# Mutating a minibinder against a *Callorhinchus milii* superoxide dismutase domain protein

The target was a superoxide dismutase copper/zinc binding domain-containing protein from *Callorhinchus milii*.

Target sequence: MKNIFVGKVQFAQCHINSQKNSELTGLILFRQKTEDSNIESRIKVNGLNPGKYAVGMFHAIHIHEYGERFESCESTGPHFNPYNRKHPLHVGDLSNVYLKSNTTILFYPNVKGTFFGSNSLYGRSVVVSENEDDKGNGSNKLSELDGNSGRSLSCCTIAVADNFLWLNVVEKLRFPG

Starting binder: MSKSELKKLIAKRAKNTLNDMFGVGEAMDKKLLTDEQMDELVELYKEGKDDPKKFNEIGRKIIEIHEEALKN

In silico complex, binder last:
């Protein structure tokens, strides 16, 4: 069975839905070409209300251990940390996004983690927080825990996907204008 | 945190922010911040490193500095 997955390209998608407490939506797409490759990601985020806290601010993006339940991002659990590292070295410690306008598109060529094996990112969640992750450089205990990232604004469950969205969204948006 | 340590932290954050937001690699050999810009950011960090909103505004200033430099 393991040899069947060697060289098989993995695609995943995560649709960041607006929720009652959310000020943004988006689509996160992933590709991992092989078990030995880094995960590539394209993140499209849309601010819902210009002039609200979401637009014009940096927001942390983390992968949490569990998928979402109903409309609650509280059910996603802690940052995904299969190797018991300190923040900001969790597998789930991704990056910050600056939501400059109604639509922001980012490309991350080296996302930590894998879609292969028991520590696969499938079925876990992406969470966008109200605040920026300070990367452990704050002087309080929350900095070491979650980077003072605060409340979750939105989340999505990372689902298995085919190549359709990657080819039609990522390849077409590689040179956004 | 010493002034020297803060300057290193700010420089690293500026580089990471530009890489994350604009897809530019760290291959830029150019100094990203003038000494005056760095000194201003150091003072802002001293005042607000533990206030998430003030911390976020410092990041926004880094973006604005970069965008102004591109207009030349």
């Amino acid at each position: 069975m393991k040899n069947i997955f060697v060289g098989k390209v993995q695609f995943a998608q995560c649709h960041i839905n607006s929720q009652k407490n959310s000020e943004l939506t988006g689509l996160i797409l992933f590709r991992q070409k092989t078990e030995d490759s880094n995960i590539e990601s394209r993140i499209k985020v849309n601010g819902l209300n210009p002039g609200k806290y979401a637009v014009g601010m940096f927001h942390a993006i983390h992968i949490h251990e569990y998928g979402e339940r109903f409309e609650s991002c509280e059910s996603t659990g802690p940052h995904f940390n299969p190797y018991n590292r300190k923040h900001p070295l969790h597998v789930g410690d991704l990056s910050n996004v600056y939501l400059k306008s109604n639509t922001t598109i980012l490309f991350y060529p080296n996302v930590k983690g894998t879609f292969f094996g028991s520590n696969s990112l499938y079925g876990r969640s992406v969470v966008v927080s109200e605040n920026e992750d300070d990367k452990g450089n704050g002087s309080n205990k929350l900095s070491e825990l979650d980077g003072n990232s605060g409340r979750s604004l939105s989340c999505c469950t990372i689902a298995v996907a085919d190549n359709f969205l990657w080819l039609n969204v990522v390849e077409k948006l590689r040179f956004p204008g | 945190m010493s002034k020297s340590e803060l300057k290193k932290l700010i420089a690293k954050r500026a580089k990471n922010t530009l890489n994350d937001m604009f897809g530019v690699g760290e291959a830029m050999d150019k100094k990203l911040l003038t000494d005056e810009q760095m000194d201003e950011l150091v003072e802002l960090y001293k005042e607000g490193k533990d206030d998430p909103k003030k911390f976020n505004e410092i990041g926004r200033k880094i973006i604005e500095i970069h965008e102004e430099a591109l207009k030349n």

All structures and effects on binding described here were computed by prediction, not measured in a laboratory.

## Asp20→Tyr, Phe55→His, Arg60→Lys and Glu67→Asp

The first candidate changed Asp20 in the binder's first helix and three residues in its third. Their contacts were unknown, because the starting design, the initial reference, could not be placed reliably on the target. The candidate scored below it. With no dependable placement for either, contacts could not explain the difference.

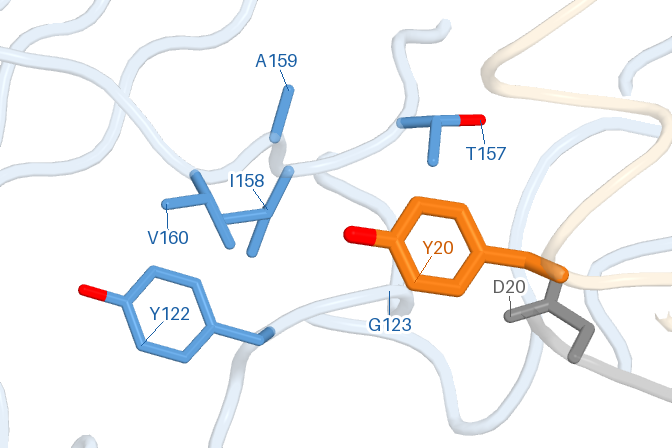
Asp20→Tyr near target Tyr122 and Ile158, with the old binder overlaid on the new pose (old side chain gray, new orange, target blue). The close-ups each come from a single predicted structure, whose polar contacts are dashed; the description keeps to bonds found in a majority of the models.

## Met21→Ala, Lys53→Arg and Asn56→Gln

These mutations altered helices 1 and 3, again at positions with no known partners. The candidate ranked better and became the reference.

A defined interface now appeared. Ala21 rested against target Tyr98, while Gln56 lay against target Met57 and Phe58 and hydrogen-bonded to the Phe58 backbone. Arg53 had no stable partner. Glutamine's extra methylene may have supplied the reach to that backbone, and alanine may have allowed a closer approach, but neither was tested alone.

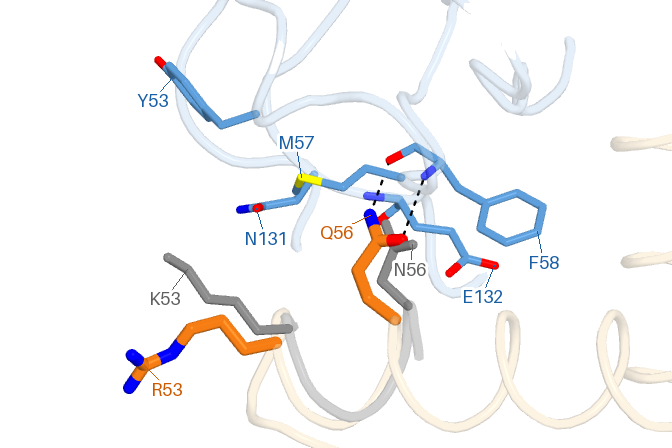
Asn56→Gln and Lys53→Arg with target Met57, Phe58, Asn131 and Glu132.

## Leu9→His, Thr17→Val and Tyr45→Leu

In helix 1, Leu9 touched target Asn137 and Thr17 touched target Phe58. Tyr45, in helix 2, hydrogen-bonded to the Asn137 backbone. Replacing all three brought a large predicted loss, and the reference was kept.

The binder no longer had a reliable position. Leucine cannot make tyrosine's side-chain hydrogen bond, one possible cause among the three mutations.

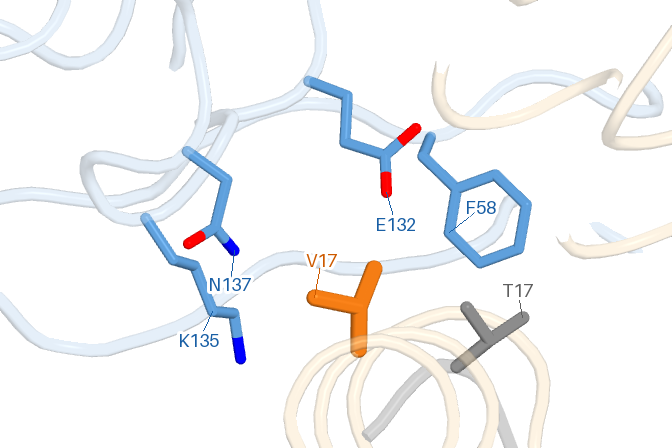
Thr17→Val overlaid on the earlier pose, with target Phe58, Glu132 and Lys135.

## Thr17→Ala

This candidate changed only the binder's Thr17, beside target Phe58. The mutation was predicted to be beneficial and was carried forward.

Ala17 kept the Phe58 contact, but the binder's Asp20 changed partners. It gave up hydrogen bonds to target Ser95 and Asn96 and a salt bridge to Lys135, gaining contact with Val97 and a backbone-to-backbone hydrogen bond with Tyr98. Small, helix-favoring alanine probably let helix 1 settle more closely against this strand.

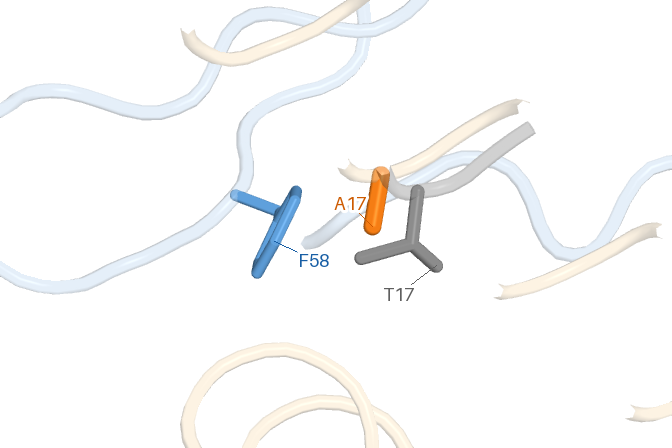
Thr17→Ala beside target Phe58.

## Asn16→Ile, Asp20→Arg and Gly23→Ala

Binder Asn16 grazed target Lys135, and Gly23, in the loop after helix 1, grazed Leu106. Asp20 touched target Phe58, Asn96 and Val97 and held the backbone bond to Tyr98. The candidate ranked far worse and was discarded.

No trustworthy complex emerged. A long, positive arginine may have suited this close-fitting spot near Lys135 poorly, although the other mutations could also have been responsible.

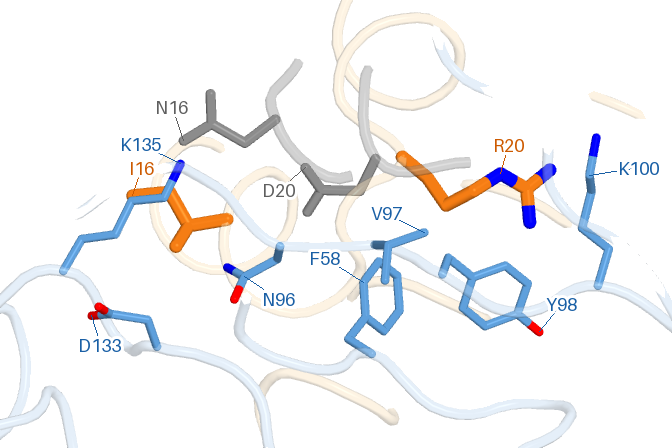
Asp20→Arg and Asn16→Ile overlaid on the earlier pose, with target Phe58, Asn96, Tyr98 and Lys135.

## Asn16→Asp, Asn19→Gln, Lys31→Val and Glu57→Ala

Binder Asn16 lay at the edge of target Lys135, and Asn19 brushed Leu106 and Tyr108. Lys31, in a loop, and Glu57, in helix 3, had no lasting target contacts. Together the mutations were predicted to improve binding, and all entered the reference.

Asp16 formed a salt bridge with Lys135. Gln19 remained marginal, and Val31 and Ala57 stayed clear of the target. Elsewhere, binder Pro52 gained contact with target Asn148, while Asp50 lost its hydrogen bond to the Ser139 backbone, and Arg60 lost its bond to the Gly56 backbone and its contact with Tyr98. The new charge pair was a plausible, though unisolated, source of the gain.

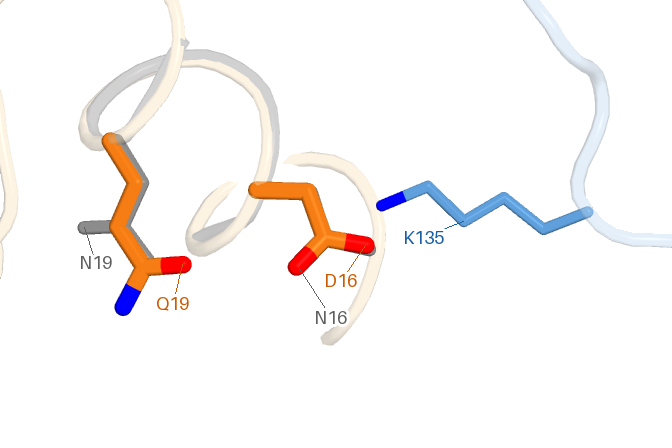
Asn19→Gln and Asn16→Asp with target Lys135.

## Lys71→Ala

Binder Lys71, at the end of helix 3, had no regular partner on the target. Shortening it was predicted to be neutral, so the reference stood. Alanine was equally uninvolved, as expected away from the interface.

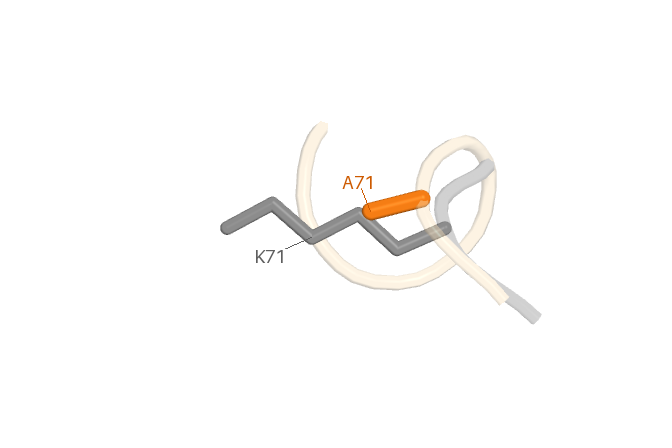
Lys71→Ala, with no target residue close enough to draw.

## Ala17→Ser and Gln56→Leu

Both binder residues touched target Phe58, and Gln56 also contacted Met57 and hydrogen-bonded to the Phe58 backbone. The pair was predicted to be strongly deleterious and was rejected.

The predicted placement became unreliable. Leucine lacks glutamine's hydrogen-bonding amide, while serine is more polar and less helix-favoring than alanine. Either could have disturbed the fit around Phe58.

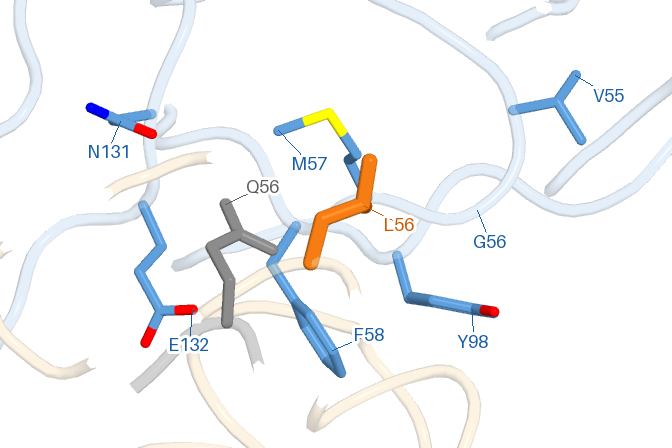
Gln56→Leu overlaid on the earlier pose, with target Met57, Phe58 and Glu132.

## Leu9→Phe and Arg13→Lys

In helix 1, Leu9 leaned on target Asn137 and Arg13 formed a salt bridge with target Glu132. This candidate scored above the reference and replaced it.

Phe9 and Lys13 kept those interactions, and the additions came farther along the helix. Gln19 now hydrogen-bonded to the target's Phe107 backbone and rested against Tyr108, which also gained a hydrogen bond with Asp20. The two mutations may have subtly reseated the helix, but their contributions could not be separated.

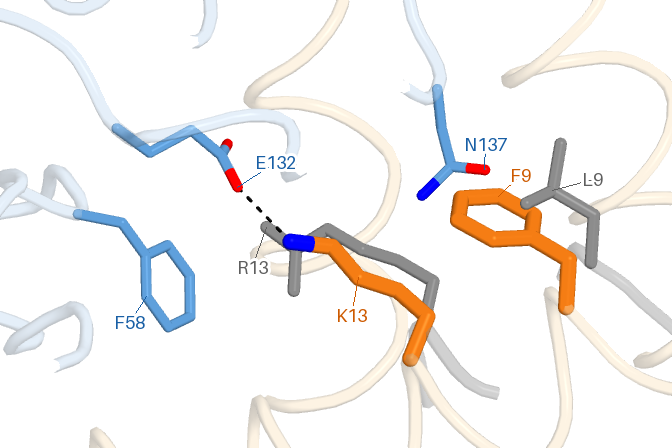
Arg13→Lys and Leu9→Phe with target Phe58, Glu132 and Asn137.

## Phe9→Lys, Lys49→His, Arg60→Phe and Ile63→Met

Binder Phe9 touched target Asn137, and the loop residue Lys49 lay against Ser139, their backbones hydrogen-bonded. In helix 3, Arg60 had regained its bond to the target's Gly56 backbone, and Ile63 contacted Phe58 and Tyr98. The candidate scored far below the reference and was dropped.

It had no credible binding position. Phenylalanine cannot supply arginine's side-chain hydrogen bond, and flexible methionine may have fitted the aromatic patch less well, but no single cause could be assigned.

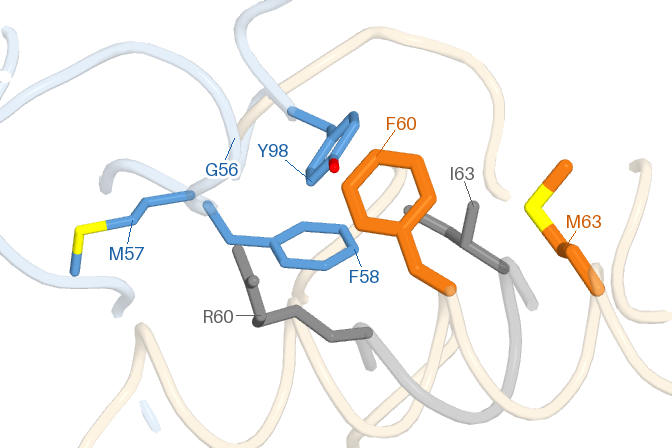
Arg60→Phe and Ile63→Met overlaid on the earlier pose, with target Gly56, Phe58 and Tyr98.

## Asp20→Val, Phe22→Tyr, Arg53→Met and Arg60→Tyr

Binder Asp20 touched target Phe58 and Asn96 and hydrogen-bonded to Tyr108 and the Tyr98 backbone, while Arg60 bonded to the Gly56 backbone. Phe22 skimmed target Lys100, Ile105 and Leu106, and Arg53 skimmed Met57 and Asn131. A large loss was predicted, leaving the reference unchanged.

The complex was no longer well defined. Losing the carboxylate at position 20 or the guanidinium at 60 was a likely contributor, though neither was isolated.

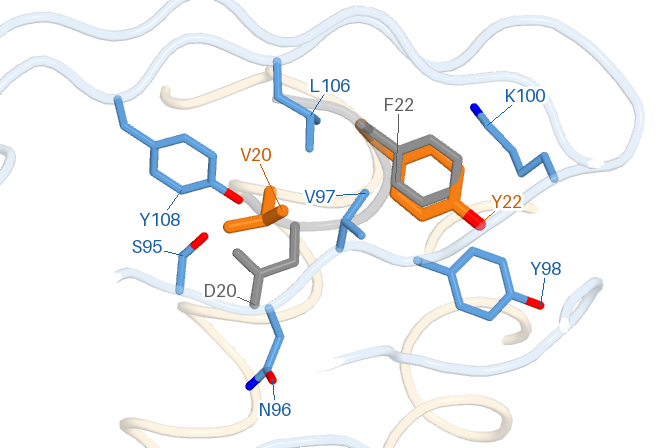
Asp20→Val and Phe22→Tyr overlaid on the earlier pose, with target Asn96, Tyr98, Leu106 and Tyr108.

## Lys49→Arg

Binder Lys49 met target Ser139 through packing and a backbone hydrogen bond. The arginine candidate ranked about level with the reference and was not adopted.

Arg49 preserved both interactions, and binder Tyr45 added contact with target Asn137. A bond between backbones was probably indifferent to an exchange of similar side chains.

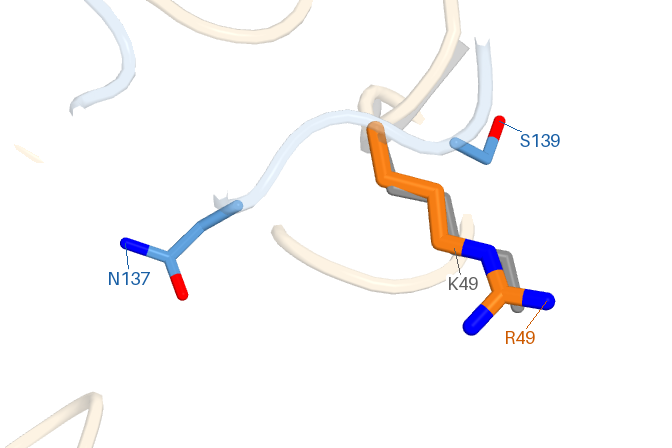
Lys49→Arg with target Asn137 and Ser139.

## Asp20→Glu

This mutation lengthened the binder's Asp20, which touched target Phe58 and Asn96 and bonded to Tyr98 and Tyr108. Predicted binding was essentially unchanged, and aspartate stayed.

Glu20 kept the packing and the Tyr98 backbone bond, but exchanged the Tyr108 bond for a hydrogen bond to Asn96 and a salt bridge to Lys135. Binder Gln19 lost its interactions with target Phe107 and Tyr108. The gains and losses apparently canceled.

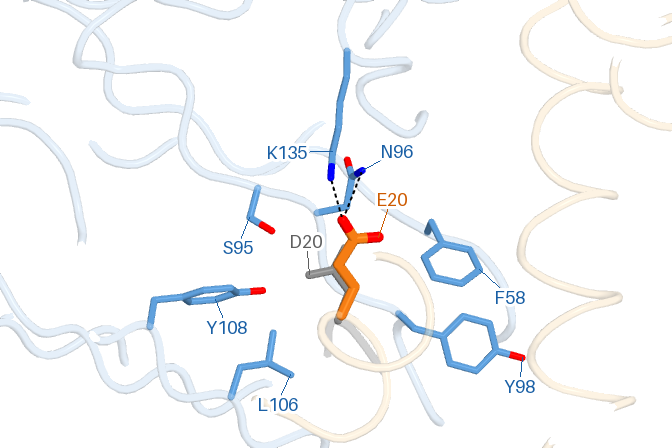
Asp20→Glu with target Asn96, Tyr98, Tyr108 and Lys135.

## Pro52→Leu

Binder Pro52, at the start of helix 3, nestled against target Asn131 and Asn148. Leucine was predicted to impair binding severely and was not retained.

The binder could not be positioned with confidence. Proline's compact ring may have both fitted the space and fixed the backbone where the helix began.

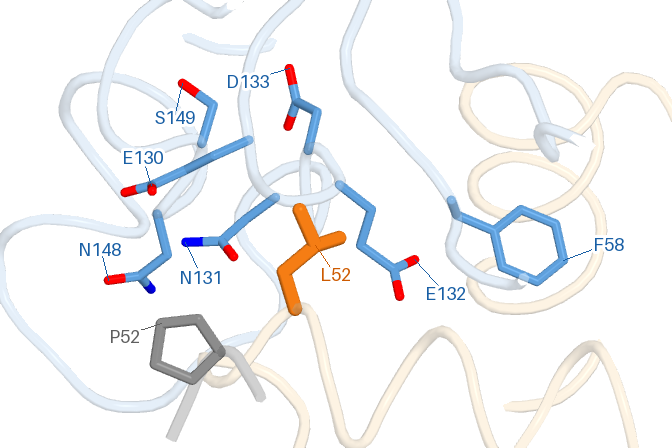
Pro52→Leu overlaid on the earlier pose, with target Asn131, Glu132 and Asn148.

## Pro52→Glu

Here the same proline, against target Asn131 and Asn148, became an acidic residue. This candidate ranked far worse than the reference and was set aside.

Again no reliable placement was found. Since hydrophobic and charged replacements fared alike, proline's shape or rigidity probably mattered more than polarity.

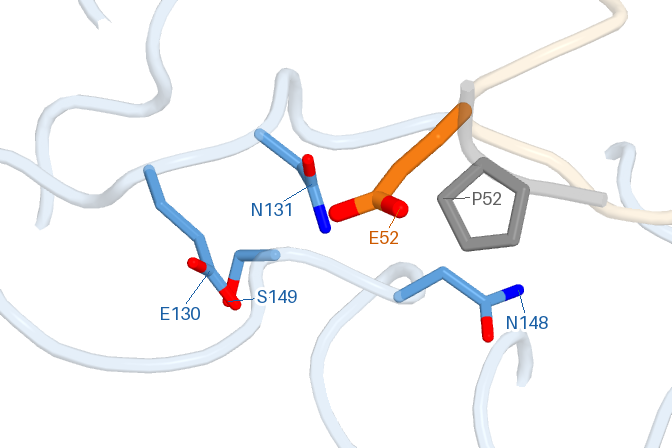
Pro52→Glu overlaid on the earlier pose, with target Glu130, Asn131 and Asn148.

## The resulting design

The best design was the reference established by Leu9→Phe and Arg13→Lys. It ranked far better than the start and had a confidently predicted interface.

Final binder: MSKSELKKFIAKKAKDALQDAFGVGEAMDKVLLTDEQMDELVELYKEGKDDPRKFQAIGRKIIEIHEEALKN

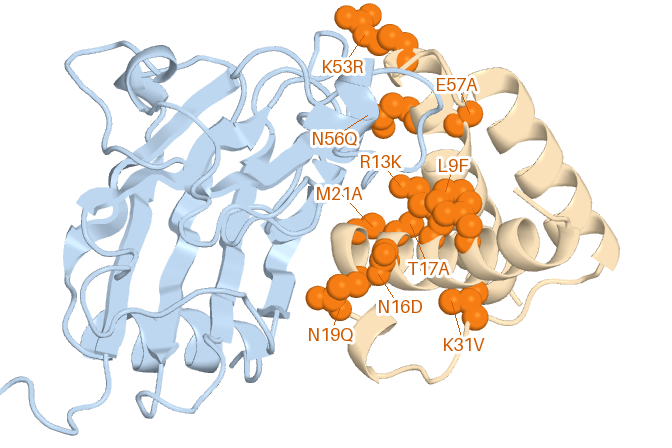
The final complex, with the target pale blue, the binder pale orange and side chains that differ from the start as orange spheres.

## What the predictions favored

On the target's aromatic patch, Phe58 and Tyr98, the predictions favored small alanines at binder positions 17 and 21 and hydrophobic Ile63. Around it they favored polar side chains that reached the target backbone: Gln56 to Phe58, Arg60 to Gly56 and Gln19 to Phe107. Position 20 accepted either acidic residue while its backbone bonded to Tyr98.

Along the target's loops, the preferred design paired positive Lys13 with Glu132 and negative Asp16 with Lys135. Phe9 and Tyr45 met Asn137, Phe55 lay against Glu132 and Asp134, and lysine or arginine at 49 served equally at Ser139.

The clearest change to avoid was replacing Pro52, beside target Asn131 and Asn148. The predictions also disfavored candidates that lost the acid at 20 or the hydrogen-bonding groups at 45, 56 or 60, although those losses always came with other mutations.